The target is a RES domain-containing protein from Cellulomonas.

Target sequence: MYWLHPAVEGDLGPGVDYDITRDPQLLGELAYEFDDWGGDDIVQTSGYWLVSDRLAQALSTSALTGWELAPVRVSTSDVFDQLHPDGLDMPTWHRLVPVGTPTDDFTLVRRVYLCVSERALAFLRGFDLTHARIRDESEIPPIRDAGGHPVNGS

Starting minibinder: MELSPPLQIILEKVIFQAAHASAIANDIPVSLEEIKSMSIEEAAEYFPSDEEKEFAYESVERRER

In silico complex, binder last:
């Protein structure tokens, strides 16, 4: 399995509702507000993922397992408008939901790490992953052991 | 780091979302709103590694080039 870390192109959008006591925390439709876009077909924020319509269509005809698609409400921020005063031609977006077990092609590790099989990665490399980071699953940081590792590294 | 105002906002958002994701991965009960109330330096302390910090800064640097 590979840890896929897509580009962060935005933040949770207006009107998103969530509860920190839940897994996942989201309480309805995902909202995603773009600040920029570098052309990648998969983007993320805060443990949520979007795929372009092109990638969503290709997934829907694939034999890959462990994923679902859901709607997402997309907007652009003031920052986006400053960086792209004439607009930017973006695709329609879908929320990618990893729902697999370790035997599937898409799985979620520790609630926020999107992990993909070798064959899913090969499929995804046919799309734009220019700003994504791809690592071996073993490179996922360990959980804070014994609670003794301070956040500030003291 | 001296960034234009729009890129500084992007940097802050990238760092806050990464800190929030790291908190979730470590079962730390902090909301995204609480993280966004921190300084960038404070929020970055949630990162589990220098590699995660590097990725956050790289995502902003590409927009300058």
């Amino acid at each position: 399995m590979y840890w896929l870390h897509p580009a962060v192109e935005g933040d949770l959008g207006p009107g998103v509702d969530y509860d920190i006591t839940r897994d996942p925390q989201l309480l309805g439709e995902l909202a995603y507000e773009f600040d920029d876009w570098g052309g990648d077909d998969i983007v993320q924020t805060s443990g949520y993922w979007l795929v372009s319509d092109r990638l969503a269509q290709a997934l829907s005809t694939s034999a890959l397992t462990g994923w679902e698609l859901a709607p997402v409400r997309v907007s652009t921020s003031d920052v986006f408008d400053q960086l792209h005063p004439d607009g930017l031609d973006m695709p329609t977006w879908h929320r990618l939901v990893p729902v697999g077990t370790p035997t599937d092609d898409f799985t979620l590790v520790r609630r926020v790490y999107l992990c993909v099989s070798e064959r899913a990665l090969a499929f995804l490399r046919g799309f734009d992953l220019t700003h994504a980071r791809i690592r071996d699953e073993s490179e996922i940081p360990p959980i804070r052991d014994a609670g003794g590792h301070p956040v500030n590294g003291s | 780091m001296e960034l234009s105002p729009p890129l500084q906002i992007i940097l802050e958002k990238v760092i806050f979302q990464a800190a929030h994701a790291s908190a979730i991965a470590n079962d730390i009960p902090v909301s995204l709103e609480e993280i966004k109330s921190m300084s960038i330096e404070e929020a970055a302390e949630y990162f589990p590694s220098d590699e995660e910090k590097e990725f956050a800064y790289e995502s902003v640097e590409r927009r300058e080039r």

All structures and binding outcomes here are predictions from computer models, not measurements.

## Mutant 1

Is binding impaired by the binder replacements Ala25Tyr, Leu32Gln and Arg62Asn?

Prediction: Yes, severely, so the starting design remains the incumbent. Tyr25 gains packing around target Ile140 and Ile143, but Gln32 trades contact with target Leu12 for a hydrogen bond to Asp11. Neutral Asn62 loses the salt bridge to target Glu9. These losses may outweigh the added packing.

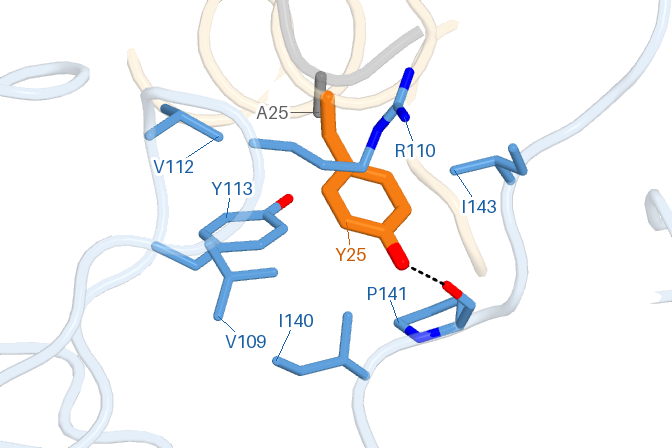
Ala25Tyr, old side chain gray and new orange, with target residues including Tyr113 and Ile143 in blue. Dashes in these pictures mark polar contacts in a single prediction; some don't hold up in repeat predictions, and the text doesn't count them.

## Mutant 2

Which word fits binding with Ile9Phe and Asn26Ser: stronger or weaker?

Prediction: Weaker. Phe9 rests on target Val79, as isoleucine did. Ser26 still bonds to the backbone of target Arg144 but, perhaps being too short, loses asparagine's hydrogen bond to target Arg110.

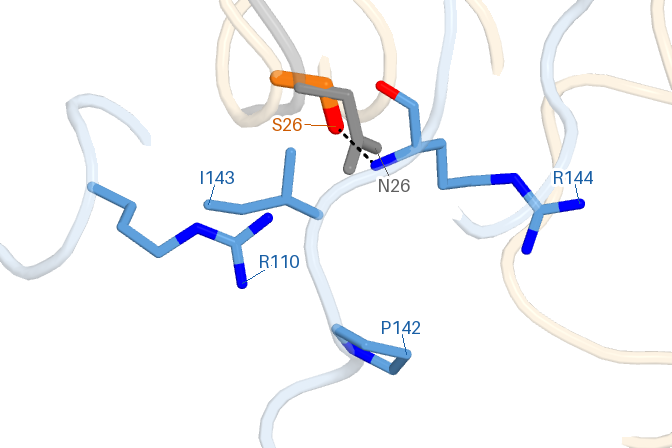
Asn26Ser with target Arg110, Ile143 and Arg144.

## Mutant 3

What is the verdict on Gln17Arg with Ile24Arg: tighter, looser or the same binding?

Prediction: Much looser. Arg17 leaves target Val8 and Ser46 for a salt bridge with Asp11. Arg24 gains hydrogen bonds but loses isoleucine's packing against target Gln25 and Arg111, where another positive charge may be unwelcome.

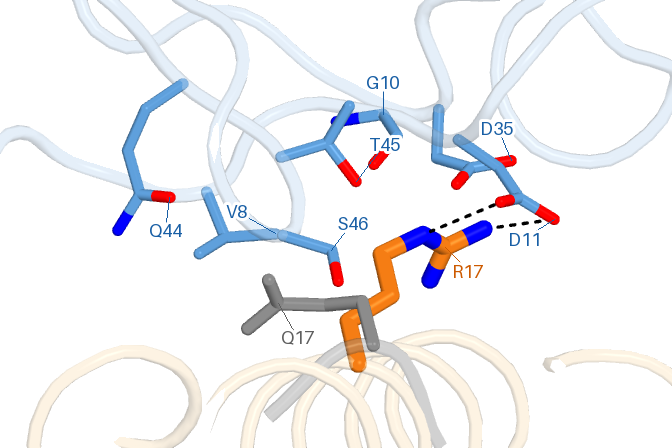
Gln17Arg with target Val8, Asp11 and Ser46.

## Mutant 4

Do Gln17Asp, Ser31Ile and Arg62His enhance affinity over the incumbent?

Prediction: No, it is greatly diminished. The mutant cannot be placed reliably on the target, so its contacts are unknown. Shorter side chains might forfeit Gln17's hydrogen bond to target Ser46 and Arg62's salt bridge to target Glu9.

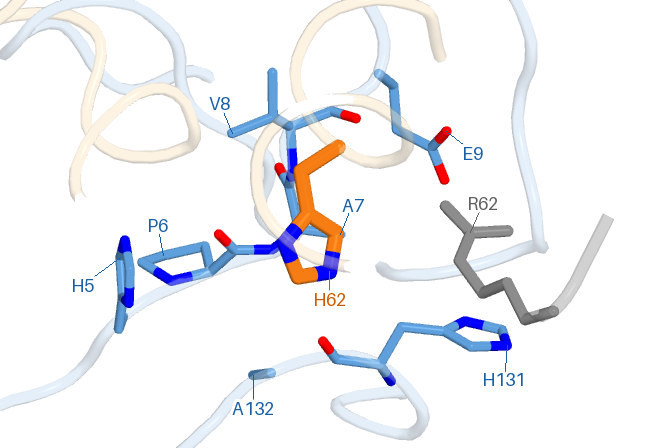
Arg62His, laid onto the incumbent's pose, with target Glu9 and His131.

## Mutant 5

Do His20Phe, Ala21Val and Glu51Asp improve complementarity with the target?

Prediction: Yes, binding improves, and this becomes the incumbent. Phe20 exchanges a hydrogen bond to target Ser46 for packing against Ser46 and Tyr18. Val21 keeps target Val112 and also reaches Ser46. Asp51 loses the salt bridge to target Arg135 but escapes the like charge of Glu139. Fuller hydrophobic packing plausibly helps, though no replacement is tested alone.

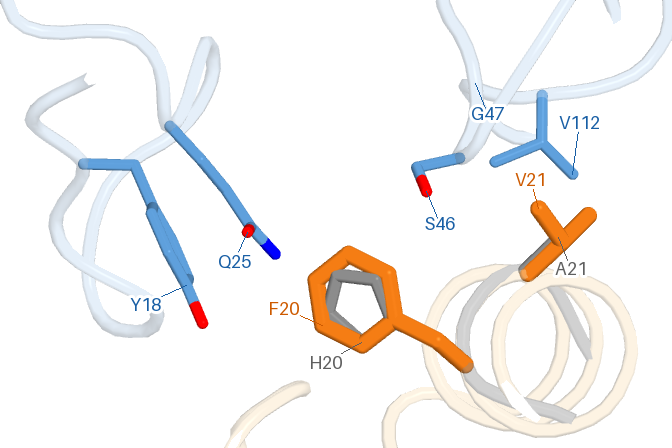
His20Phe and Ala21Val with target Tyr18, Ser46 and Val112.

## Mutant 6

Do Asp27Gly, Val30Ile and Pro48Asp damage binding?

Prediction: They don't; binding is stable, and the incumbent stays. Asp48 keeps proline's contact with target Pro141, adding a hydrogen bond to Tyr113 and a salt bridge to Arg144. Ile30's backbone bonds to target Gln25, while Gly27 gives up only glancing contacts. The new loop contacts bring no evident net benefit.

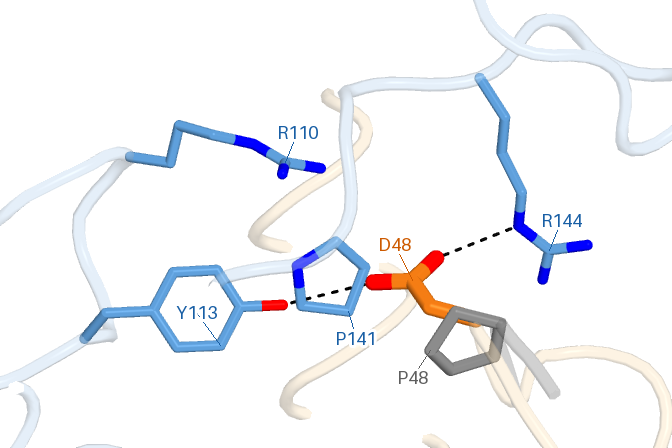
Pro48Asp with target Tyr113, Pro141 and Arg144.

## Mutant 7

Is binding impaired by Lys13Arg and Leu32Ile?

Prediction: Yes, impaired. Arg13 preserves the salt bridge to target Asp35 but loses touch with Asp11. Ile32 gains packing against target Tyr18 while binder Phe20 and Glu33 lose theirs, so even conservative replacements may unsettle their neighbors.

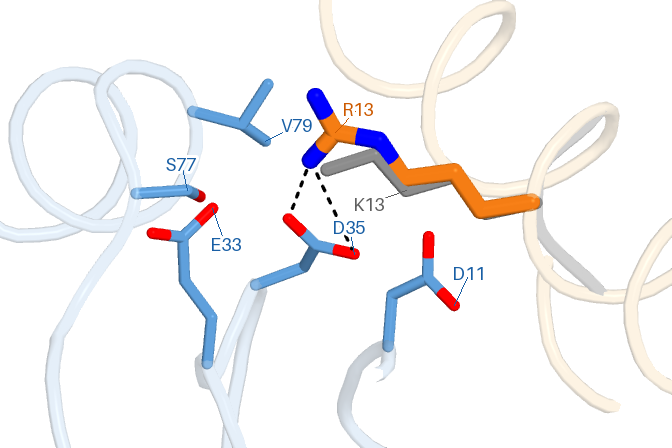
Lys13Arg with target Asp11 and Asp35.

## Mutant 8

Is binding stronger or weaker with Lys36Gln and Phe47Trp?

Prediction: Weaker. Uncharged Gln36 cannot keep lysine's salt bridge to target Asp11, whereas Trp47 retains the backbone hydrogen bond to target Arg144. The lost charge seems the likelier cause.

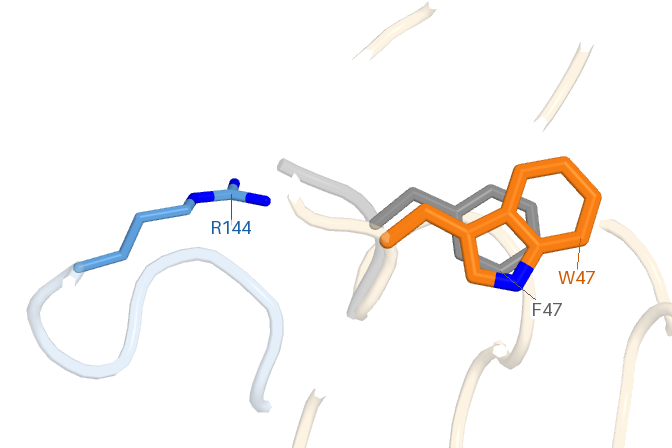
Phe47Trp with target Arg144.

## Mutant 9

Do Val14Glu and Ala25Gln leave binding tighter, looser or the same?

Prediction: Looser. Glu14 sets a charge against hydrophobic target Val8, probably a poorer match than valine. Gln25 adds hydrogen bonds to target Tyr113, Pro141 and Pro142, but binder Gln17 switches partners, losing target Val8 and its bond to Ser46.

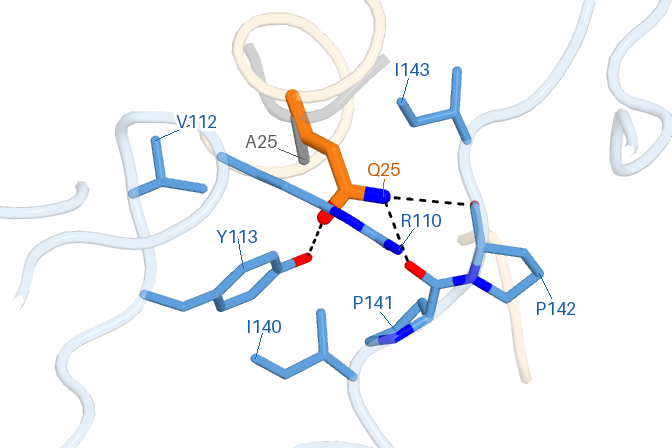
Ala25Gln with target Tyr113, Pro141 and Pro142.

## Mutant 10

Do Phe20Leu and Asn26Ile enhance affinity over the incumbent?

Prediction: No, it is diminished. Leu20 keeps target Tyr18 but exchanges Ser46 for the target's Ile20. Nonpolar Ile26 lies against target Ile143 and gives up asparagine's hydrogen bonds to Arg110 and Arg144, a plausible cost.

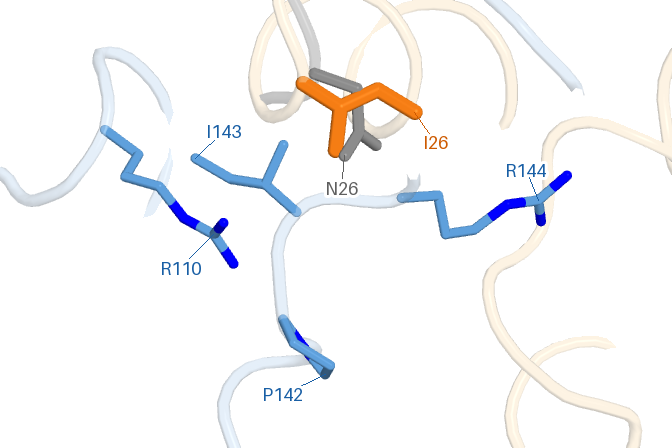
Asn26Ile with target Arg110, Ile143 and Arg144.

## Mutant 11

Do Asn26Asp and Leu32Ile improve the fit at the interface?

Prediction: No, binding is essentially unchanged, and the incumbent stays. Asp26, shaped like asparagine, keeps the bond to target Arg144's backbone and forms salt bridges with Arg110 and Arg144. Ile32 packs against target Tyr18 instead of Leu12. A gain and a loss may cancel.

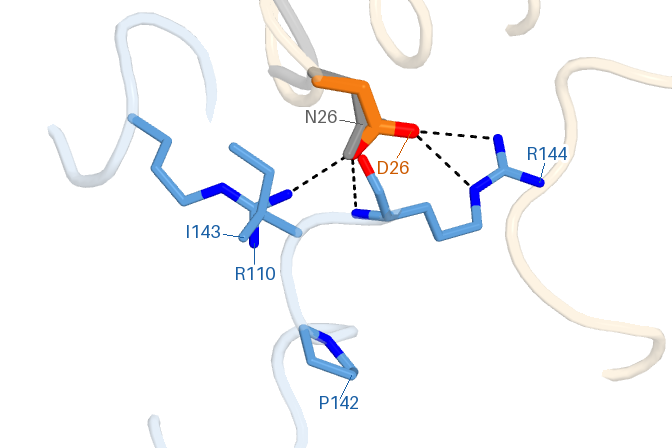
Asn26Asp with target Arg110 and Arg144.

## Mutant 12

Do Val21Phe, Asn26Gln and Arg62Leu damage binding?

Prediction: They do; binding suffers badly. Bulky Phe21 leaves target Ser46 for Gly47 and Tyr113, the longer Gln26 only grazes target Arg144, and Leu62 loses target Glu9 and His131. Any of these could contribute.

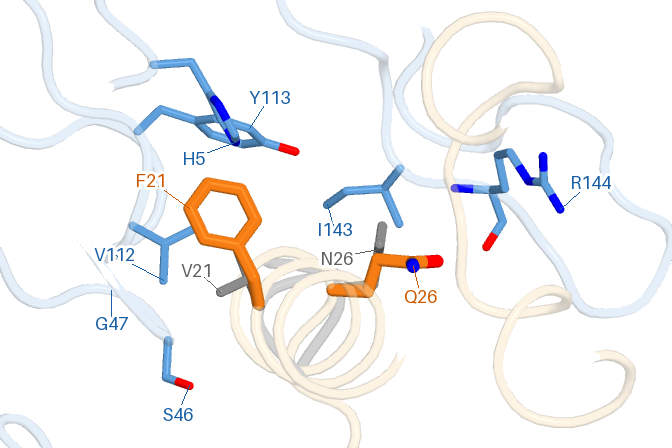
Val21Phe and Asn26Gln with target Ser46, Tyr113 and Arg144.

## Mutant 13

Is binding impaired by Val14Met, Val30Gly and Glu33Tyr?

Prediction: Yes, greatly. Met14 still touches target Val8, but binder Gln17 shifts away from it, as in the Val14Glu mutant. Tyr33 loses glutamate's hydrogen bond and packing with target Tyr18, and Gly30 may loosen its binder loop.

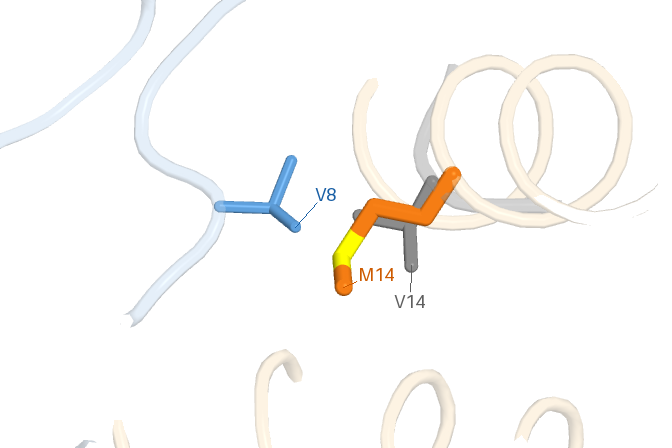
Val14Met with target Val8.

## Mutant 14

Which describes binding with Glu45Lys, Pro48Met and Glu52Arg: stronger or weaker?

Prediction: Neither; it is about equal, and the incumbent stays. Met48 loses proline's contact with target Pro141. Lys45 and Arg52 hardly engage the target, much like the glutamates they replace, which may explain why reversing their charges is tolerated.

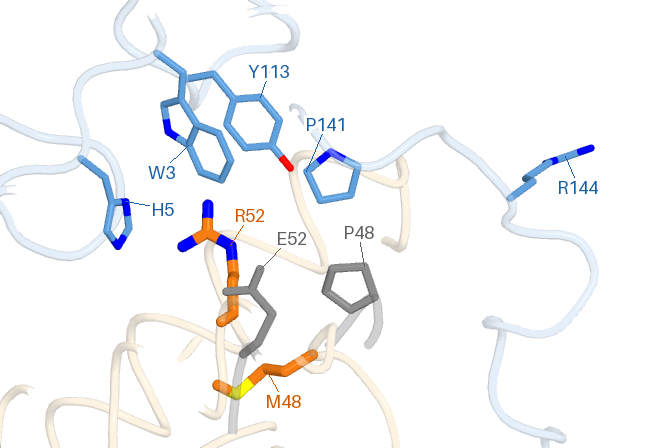
Glu52Arg and Pro48Met with target Trp3, His5 and Pro141.

## Mutant 15

What is the verdict on Phe55Tyr with Arg63His: tighter, looser or the same?

Prediction: Tighter, making this the incumbent. Tyr55 keeps target Arg133 but loses His5. His63 hydrogen-bonds to target Asp36, giving up salt bridges to Glu9 and Asp36. These local changes do not explain the gain. It may arise nearby, where binder Asp51 and Glu52 take over from Glu58 in pairing with target Arg133, and Glu52 also reaches target Arg135.

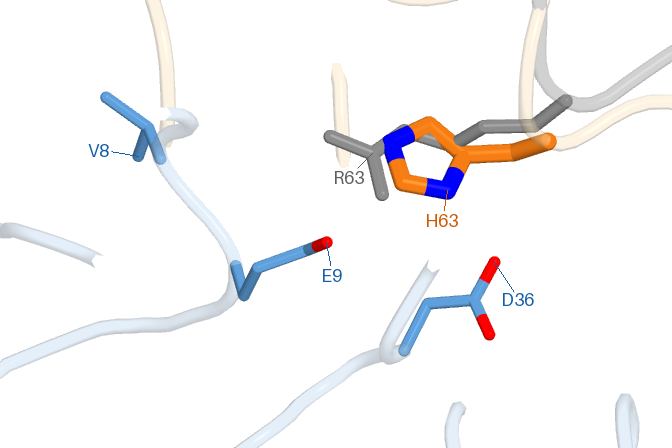
Arg63His with target Val8, Glu9 and Asp36.

## Mutant 16

Do Tyr55Trp and Arg62Tyr enhance affinity over the incumbent?

Prediction: No, it is sharply diminished. Tyr62 offers target Glu9 a hydrogen bond in place of a salt bridge. Trp55 still lies against target Arg133, but binder Asp51 no longer pairs with that arginine. Lost charge pairing is a likely cause.

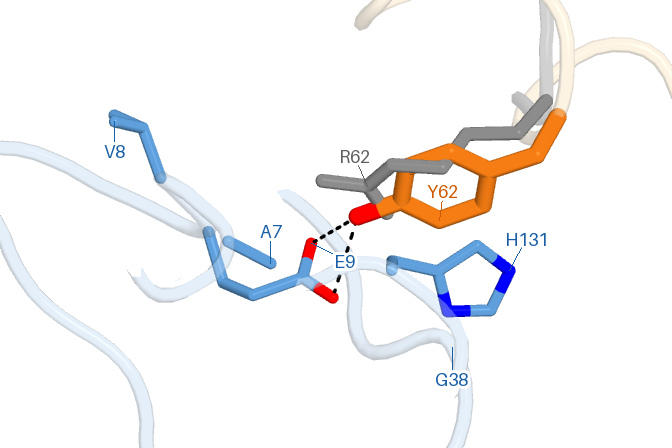
Arg62Tyr with target Glu9, Gly38 and His131.

## Mutant 17

Do Glu33Met, Asp51Glu and Glu52Lys improve complementarity with the target?

Prediction: No, binding worsens greatly. Met33 loses target Tyr18, and Glu51 and Lys52 abandon the salt bridges at target Arg133 and Arg135. Unlike the earlier Glu52Arg, this charge reversal removes an engaged glutamate, which may make it costlier.

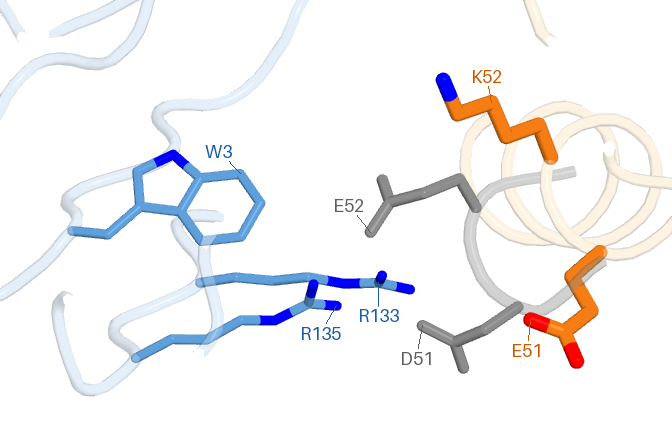
Glu52Lys and Asp51Glu with target Trp3, Arg133 and Arg135.

## What the target wants

The best design carries His20Phe, Ala21Val, Glu51Asp, Phe55Tyr and Arg63His. It is predicted to bind far better than the start, with a confidently modelled interface.

Final sequence: MELSPPLQIILEKVIFQAAFVSAIANDIPVSLEEIKSMSIEEAAEYFPSDDEKEYAYESVERHER

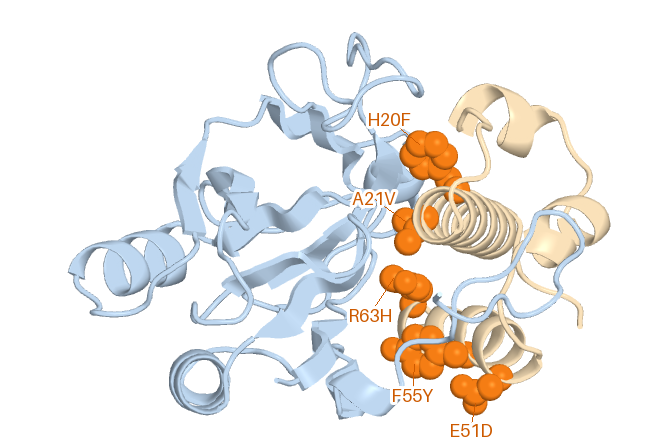
The final complex, target pale blue and binder pale orange, with side chains that differ from the start as orange spheres.

On the binder's first helix, the predictions favor closely fitted hydrophobic side chains: Val14 on target Val8, Phe20 on target Tyr18, and Val21 and Ile24 on target Val112. They also favor Gln17 bonding to target Ser46, a small Ala25, and asparagine or aspartate at position 26, facing target Arg110 and Arg144.

Around this core, they favor matched polar partners: binder Lys13, Lys36 and Arg62 opposite target Asp35, Asp11 and Glu9, respectively, and binder Asp51 and Glu52 facing target Arg133 and Arg135. Binder Tyr55 packs against that same Arg133, while Glu33 and His63 hydrogen-bond to target Tyr18 and Asp36.

The predictions discourage enlarging binder Val14 or Ala25 and replacing Gln17, Glu33 or Arg62; every mutant lacking Arg62 fares far worse. Since replacements always come in groups, these preferences are inferences, but they argue against gaining new contacts at the expense of established hydrogen bonds and packing.